Substitutions in a minibinder against an HMG box protein

The target is an HMG box domain-containing protein from Diversispora, possibly a single domain of it.

Target sequence: MSNFETLLANMNMNNIRLSPEIDEVLNFFNSKRPMRDHNRCHAFMIFRYSVAKECKRIGESNAILIGRATNHLWNTSTSQEKAEYSNLSQRIKSHYN

Starting binder, 63 residues: ETEAEAFLRYLIELVKQTDDEDVYLDARLQAYDVYEGSKGDPEAAELYREFLEVYREKKRESQ

Computed backbone of the complex, before any changes:
């Protein structure tokens, strides 16, 4: 079994299907790097944060593997699941307007 | 090959393969962050320039 297949098998999808709280996302982005324009906080970017958080929980920190998992999971997400992240993105953008 | 160079190559391939604007817009932000952290690495700078060309072509094709 590849490292990628192992990573997907170990993930708890409930930690990703439920979008994070807005304060958690704001704290993460503000603590990691300066954000000059919060209009750059796109739905996929927040989704990647959730996937990376779950990967870190189970011990995976390889950025390439995390990126592949993010793309795979985004492409297999339902429209409703994607909408939760899009709504959160819009709330963040509106917060700073 | 450094981790930054490997990740930039990965991002180049990602942008080539995706049709989802959210994905390649996020890839652009990731590429910038990696490049900015890799100042002084001429191969990373070259890969970042290659990424930007691929990104611009993707945007042109999507518009």
């Amino acid at each position: 079994m590849s490292n990628f297949e192992t990573l997907l098998a170990n993930m708890n999808m409930n930690n990703i299907r439920l979008s994070p709280e807005i304060d958690e996302v704001l704290n993460f982005f503000n603590s990691k790097r300066p954000m000059r324009d919060h209009n750059r906080c796109h739905a996929f970017m927040i989704f990647r944060y959730s996937v990376a958080k779950e990967c870190k929980r189970i011990g995976e920190s390889n950025a390439i593997l995390i990126g592949r998992a993010t793309n795979h999971l985004w492409n297999t997400s339902t429209s409703q699941e994607k909408a939760e992240y899009s709504n959160l993105s819009q709330r963040i953008k509106s917060h700073y307007n | 090959e450094t981790e930054a160079e490997a990740f930039l190559r990965y991002l180049i391939e990602l942008v080539k393969q995706t049709d989802d604007e959210d994905v390649y817009l996020d890839a652009r932000l990731q590429a910038y962050d990696v490049y900015e952290g890799s100042k002084g690495d001429p191969e990373a700078a070259e890969l970042y320039r290659e990424f930007l060309e691929v990104y611009r072509e993707k945007k042109r094709e999507s518009q």

The target's site comprises Arg33, Arg40 and His42 in loops, and Ala43, Phe44, Met45, Arg48, Ala63, Ile64, Gly67, Arg68, Asn71, Trp74 and Asn75 in helices. All structures and binding effects here are computed predictions, not measurements.

Each mutant is compared with the parent sequence, the best design so far, and a substitution is carried forward only where stated. The starting binder cannot be placed reliably on the target, so its contacts are unknown.

1. Q: The binder's Gln30, in helix 2, has no known partner. Relative to the parent sequence, is Q30E predicted to bind more tightly or more loosely? A: More loosely. The mutant's placement is also uncertain, so no contact explains the drop.

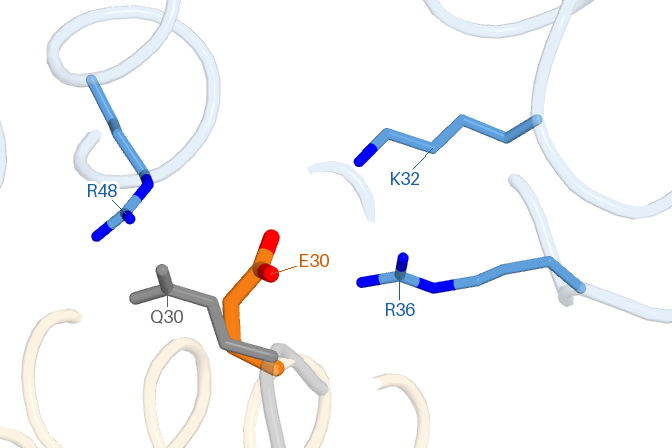
Q30E, with the old side chain gray, the new one orange, and target Lys32, Arg36 and Arg48 blue. The close-ups each come from a single predicted structure, whose polar contacts are dashed; the text goes by what most predictions agree on, which may be fewer bonds.

2. Q: Does Q30I, at the same position, sacrifice predicted binding strength? A: Yes. The branched, nonpolar isoleucine leaves the binding mode unresolved and the cause unclear.

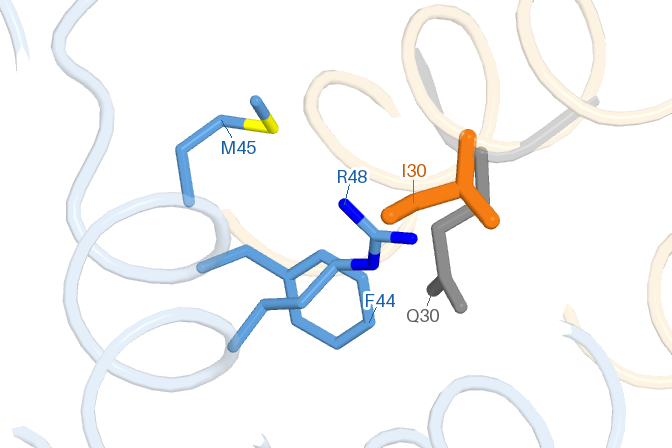
Q30I, shown with target Phe44, Met45 and Arg48.

3. Q: The binder's Asp20 lies in a loop, with its contacts undetermined. Does D20V improve modelled binding? A: No, it is predicted to bind worse. There is no dependable model of the complex to say why.

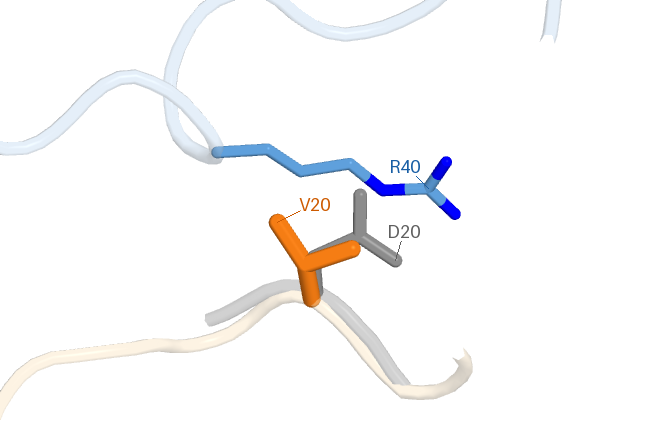
D20V, shown with target Arg40.

4. Q: Phe7, in binder helix 1, has no assigned contacts. Is F7I predicted to be favourable or unfavourable for binding? A: Neither; it looks neutral. Ile7 rests against target Ala63, but that contact brings no clear advantage, and Phe7 stays.

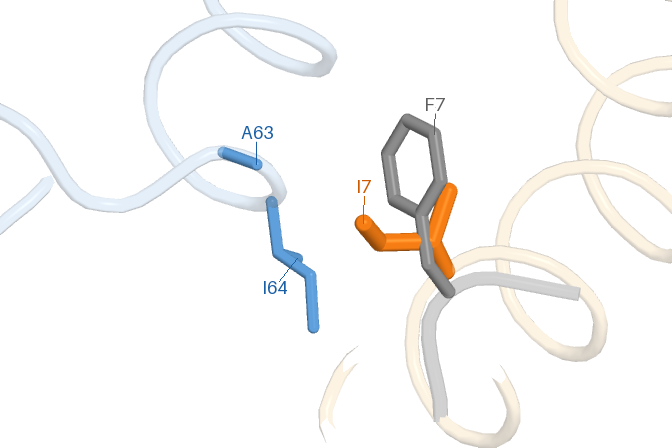
F7I, shown with target Ala63 and Ile64.

5. Q: L14G replaces a leucine of binder helix 1 whose partners are so far unknown. Should we expect better or worse binding than the parent sequence? A: Worse. The mutant has no reliable placement. Glycine may destabilize the helix, though that is an inference from general chemistry.

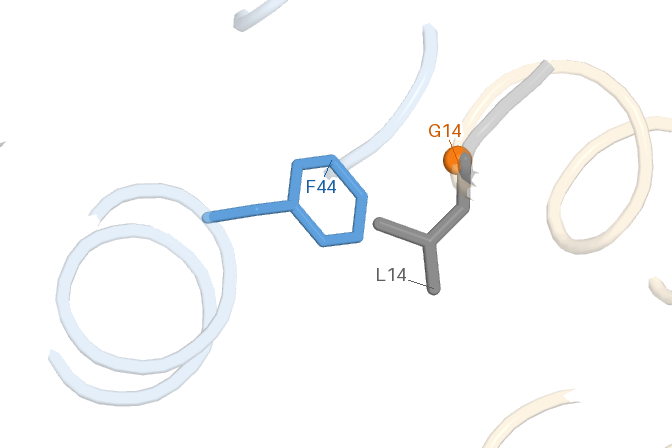
L14G, shown with target Phe44.

6. Q: Say we put D26I into binder helix 2, where Asp26 has no established contacts. Is the prediction a gain, a loss or no real change? A: A loss. How the mutant sits on the target is uncertain, leaving the reason open.

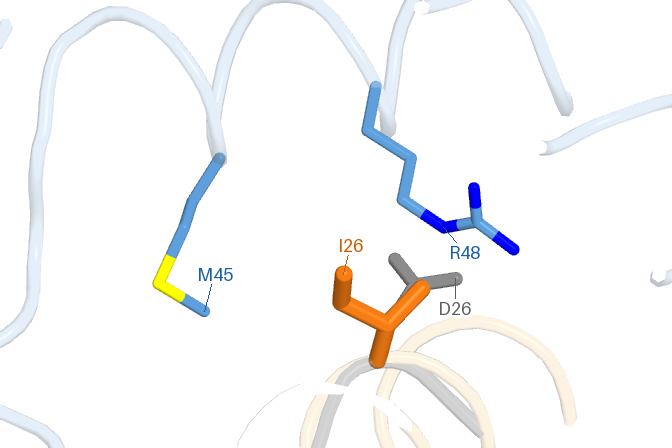
D26I, shown with target Met45 and Arg48.

7. Q: D26Y exchanges the same aspartate for an aromatic side chain. Is the modelled binding tighter or looser? A: Looser. Again there are no trustworthy contacts to interpret, although both replacements remove a negative charge.

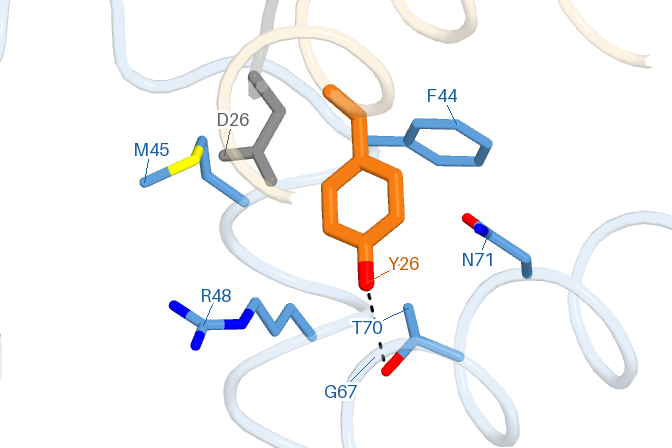
D26Y, shown with target Phe44, Met45, Arg48, Gly67, Thr70 and Asn71.

8. Q: Does Q30R, which makes the binder's neutral Gln30 positive, cost any predicted binding strength? A: Yes. The complex stays unresolved. Acidic, nonpolar and basic replacements all rank below glutamine, so charge alone is an unlikely explanation.

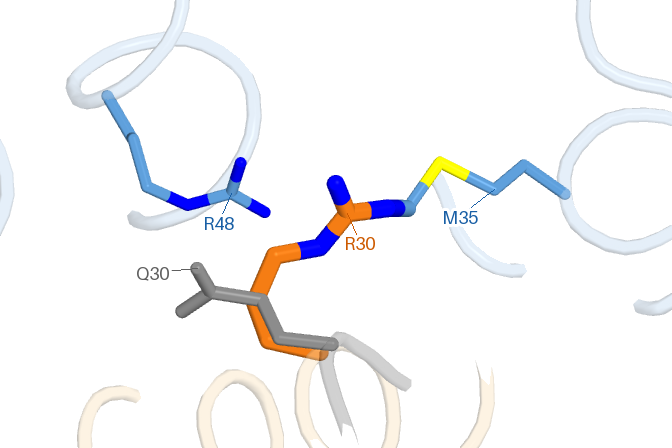
Q30R, shown with target Met35 and Arg48.

9. Q: Leu29, in binder helix 2, has no known partner. Does L29D make the binder bind better? A: Yes, predicted binding goes up, and this mutant becomes the parent sequence. The binder now has a defined placement, with Asp29 lying against target Arg36 and forming salt bridges to Arg36 and Arg40. A carboxylate probably suits this positive loop better than leucine does.

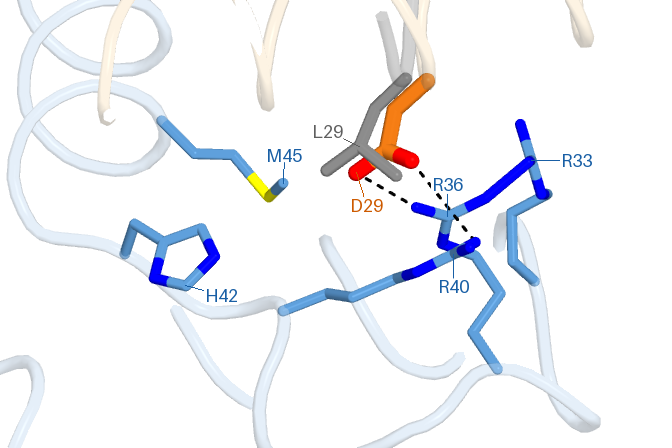
L29D, shown with target Arg33, Arg36, Arg40, His42 and Met45.

10. Q: In this parent, the binder's loop residue Asp20 hydrogen-bonds to target Trp74. Is D20L favourable or unfavourable? A: Strongly unfavourable, by prediction. The binder can no longer be placed with confidence. Leucine's side chain cannot accept a hydrogen bond, so an anchor is probably lost.

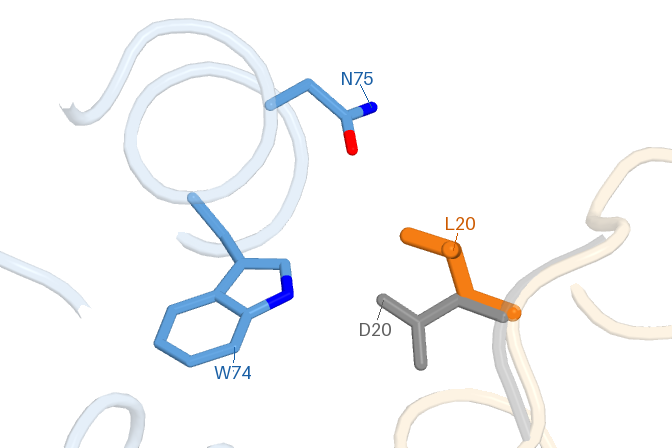
D20L, shown with target Trp74 and Asn75.

11. Q: The binder's Asp29 pairs with target Arg36 and Arg40. Is D29W expected to bind better or worse than the parent sequence? A: Worse. Trp29 leans on Arg40 but forms neither salt bridge. Elsewhere, binder Asp33 gains a salt bridge to Arg40, binder Leu25 loses contact with target His42, and binder Arg28 is no longer near the like-charged Arg40. The lost interactions seem to outweigh the compensations.

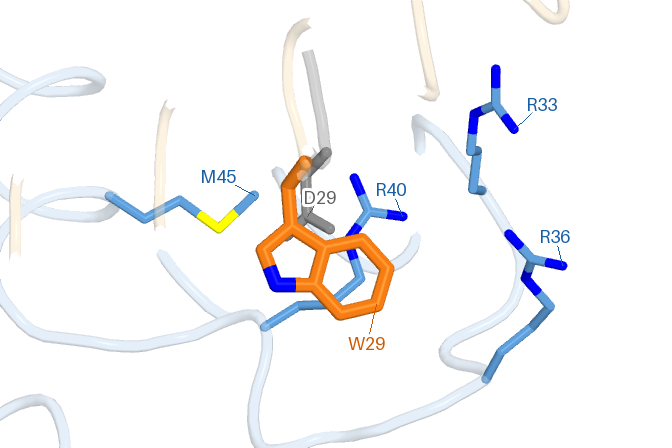
D29W, shown with target Arg33, Arg36, Arg40 and Met45.

12. Q: Asp22, in binder helix 2, only grazes target His42, Ala43 and Phe44. With D22E, is there a gain, a loss or no real change in computed binding? A: No real change. The longer Glu22 hydrogen-bonds to the backbone of Ala43 and Phe44, but the cost of stripping water from its charge may cancel the benefit.

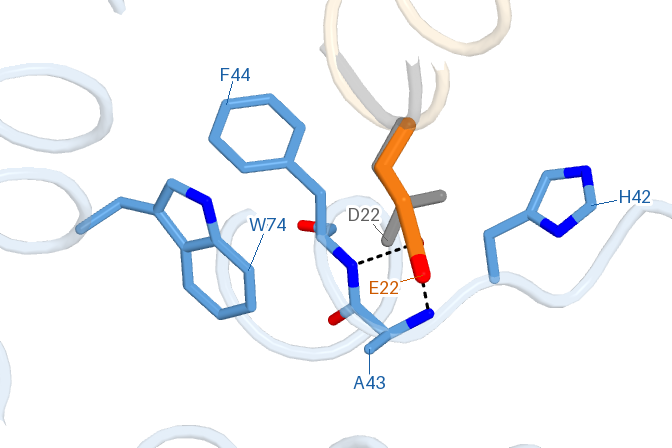
D22E, shown with target His42, Ala43, Phe44 and Trp74.

13. Q: Does D20V improve binding in the current parent, where binder Asp20 hydrogen-bonds to target Trp74? A: No, it is predicted to bind far worse, and its placement becomes uncertain. Valine, like leucine, cannot make that bond, which suggests that the loop needs its polar group.

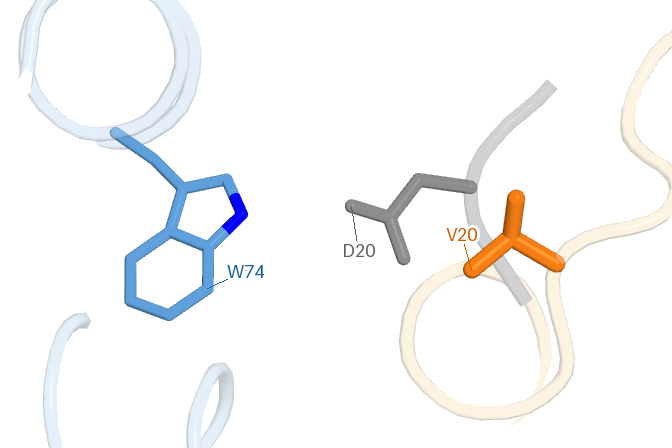
D20V, shown with target Trp74.

14. Q: D22L replaces the binder aspartate that brushes target His42, Ala43 and Phe44. Is it predicted to be favourable or unfavourable? A: Favourable, and it joins L29D in the parent sequence. Leu22 settles against His42, while binder Asp29 gains a contact with target Met45. Nonpolar packing appears to serve this spot better than either acidic side chain.

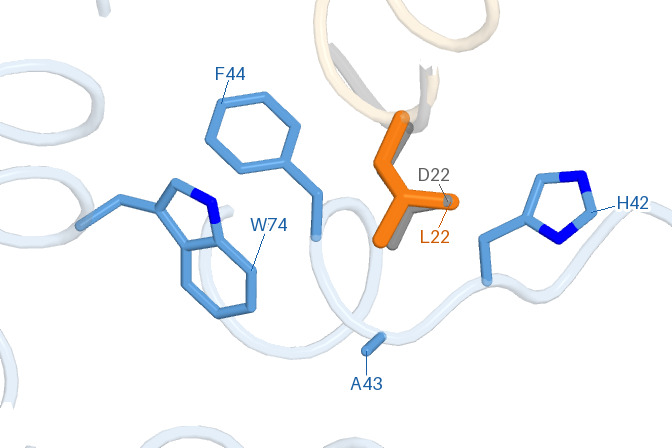
D22L, shown with target His42, Ala43, Phe44 and Trp74.

15. Q: Val23, in binder helix 2, touches target Phe44. Would V23M bind better or worse than the parent sequence? A: Better, by prediction, and the substitution is kept. Met23 retains Phe44 and also reaches target Asn71 and Trp74, although binder Asp26 and Asp29 lose contact with target Met45. The longer, flexible side chain probably fills the space by the two aromatic rings more fully.

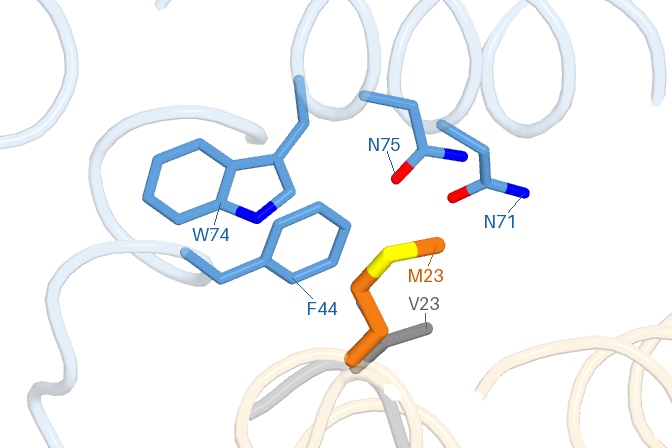
V23M, shown with target Phe44, Asn71, Trp74 and Asn75.

16. Q: The binder's Asp26 now lies against target Phe44 and forms a salt bridge with Arg48. Say we introduce D26T: gain, loss or no real change? A: A large predicted loss, with no reliable binding mode left. Threonine cannot supply the salt bridge, a likely cause that also fits the results for isoleucine and tyrosine.

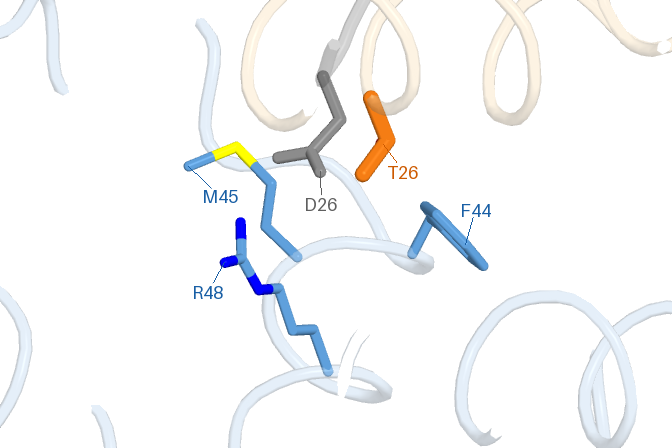
D26T, shown with target Phe44, Met45 and Arg48.

17. Q: The binder's Leu14 contacts target Asn71. Relative to the parent sequence, is L14R modelled as a tighter or a looser binder? A: Looser. Arg14 still touches Asn71, so the contacts do not explain the drop. Since glycine also ranks lower, leucine's nonpolar bulk may matter.

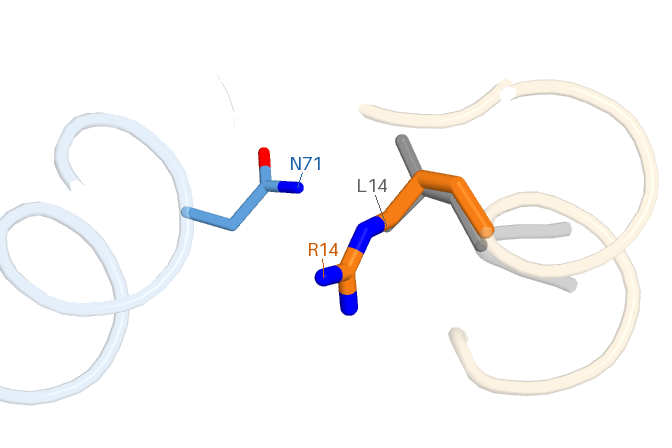
L14R, shown with target Asn71.

The best design overall is D22L+V23M+L29D, which has a confidently modelled interface and is predicted to bind far better than the start.

Final sequence: ETEAEAFLRYLIELVKQTDDELMYLDARDQAYDVYEGSKGDPEAAELYREFLEVYREKKRESQ

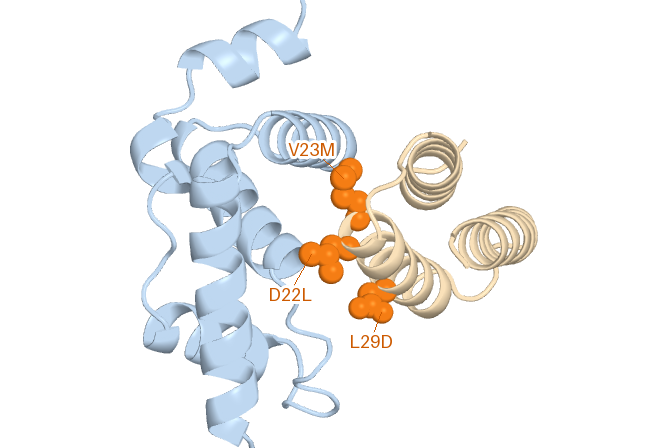
The final complex, with the target pale blue, the binder pale orange and the side chains that differ from the start as orange spheres.

What does this target want from a binder? The predictions favour acidic side chains facing its arginines. In the final model, binder Asp26 pairs with target Arg48, Asp29 with Arg40 and Asp33 with Arg33, although position 33 is untested. They also favour aspartate at binder position 20, where it hydrogen-bonds to target Trp74.

Between these polar anchors, the predictions favour nonpolar packing: binder Leu22 on target His42, and the long Met23 against Phe44, Asn71 and Trp74. From binder helix 1, Leu14 meets target Asn71, and Phe7 covers Ala63 and Ile64, though isoleucine at position 7 does about as well in the starting binder. The binder's Tyr10, also untested, touches target Ile64 and Gly67 and hydrogen-bonds to Asn71 and the Gly67 backbone. Binder Gln30, beside target Arg48, outranks every replacement tried in the starting binder.

The predictions argue most strongly against making binder Asp20 nonpolar or removing the charge of Asp26. They also disfavour bulky nonpolar residues at position 29, and glycine or arginine at position 14.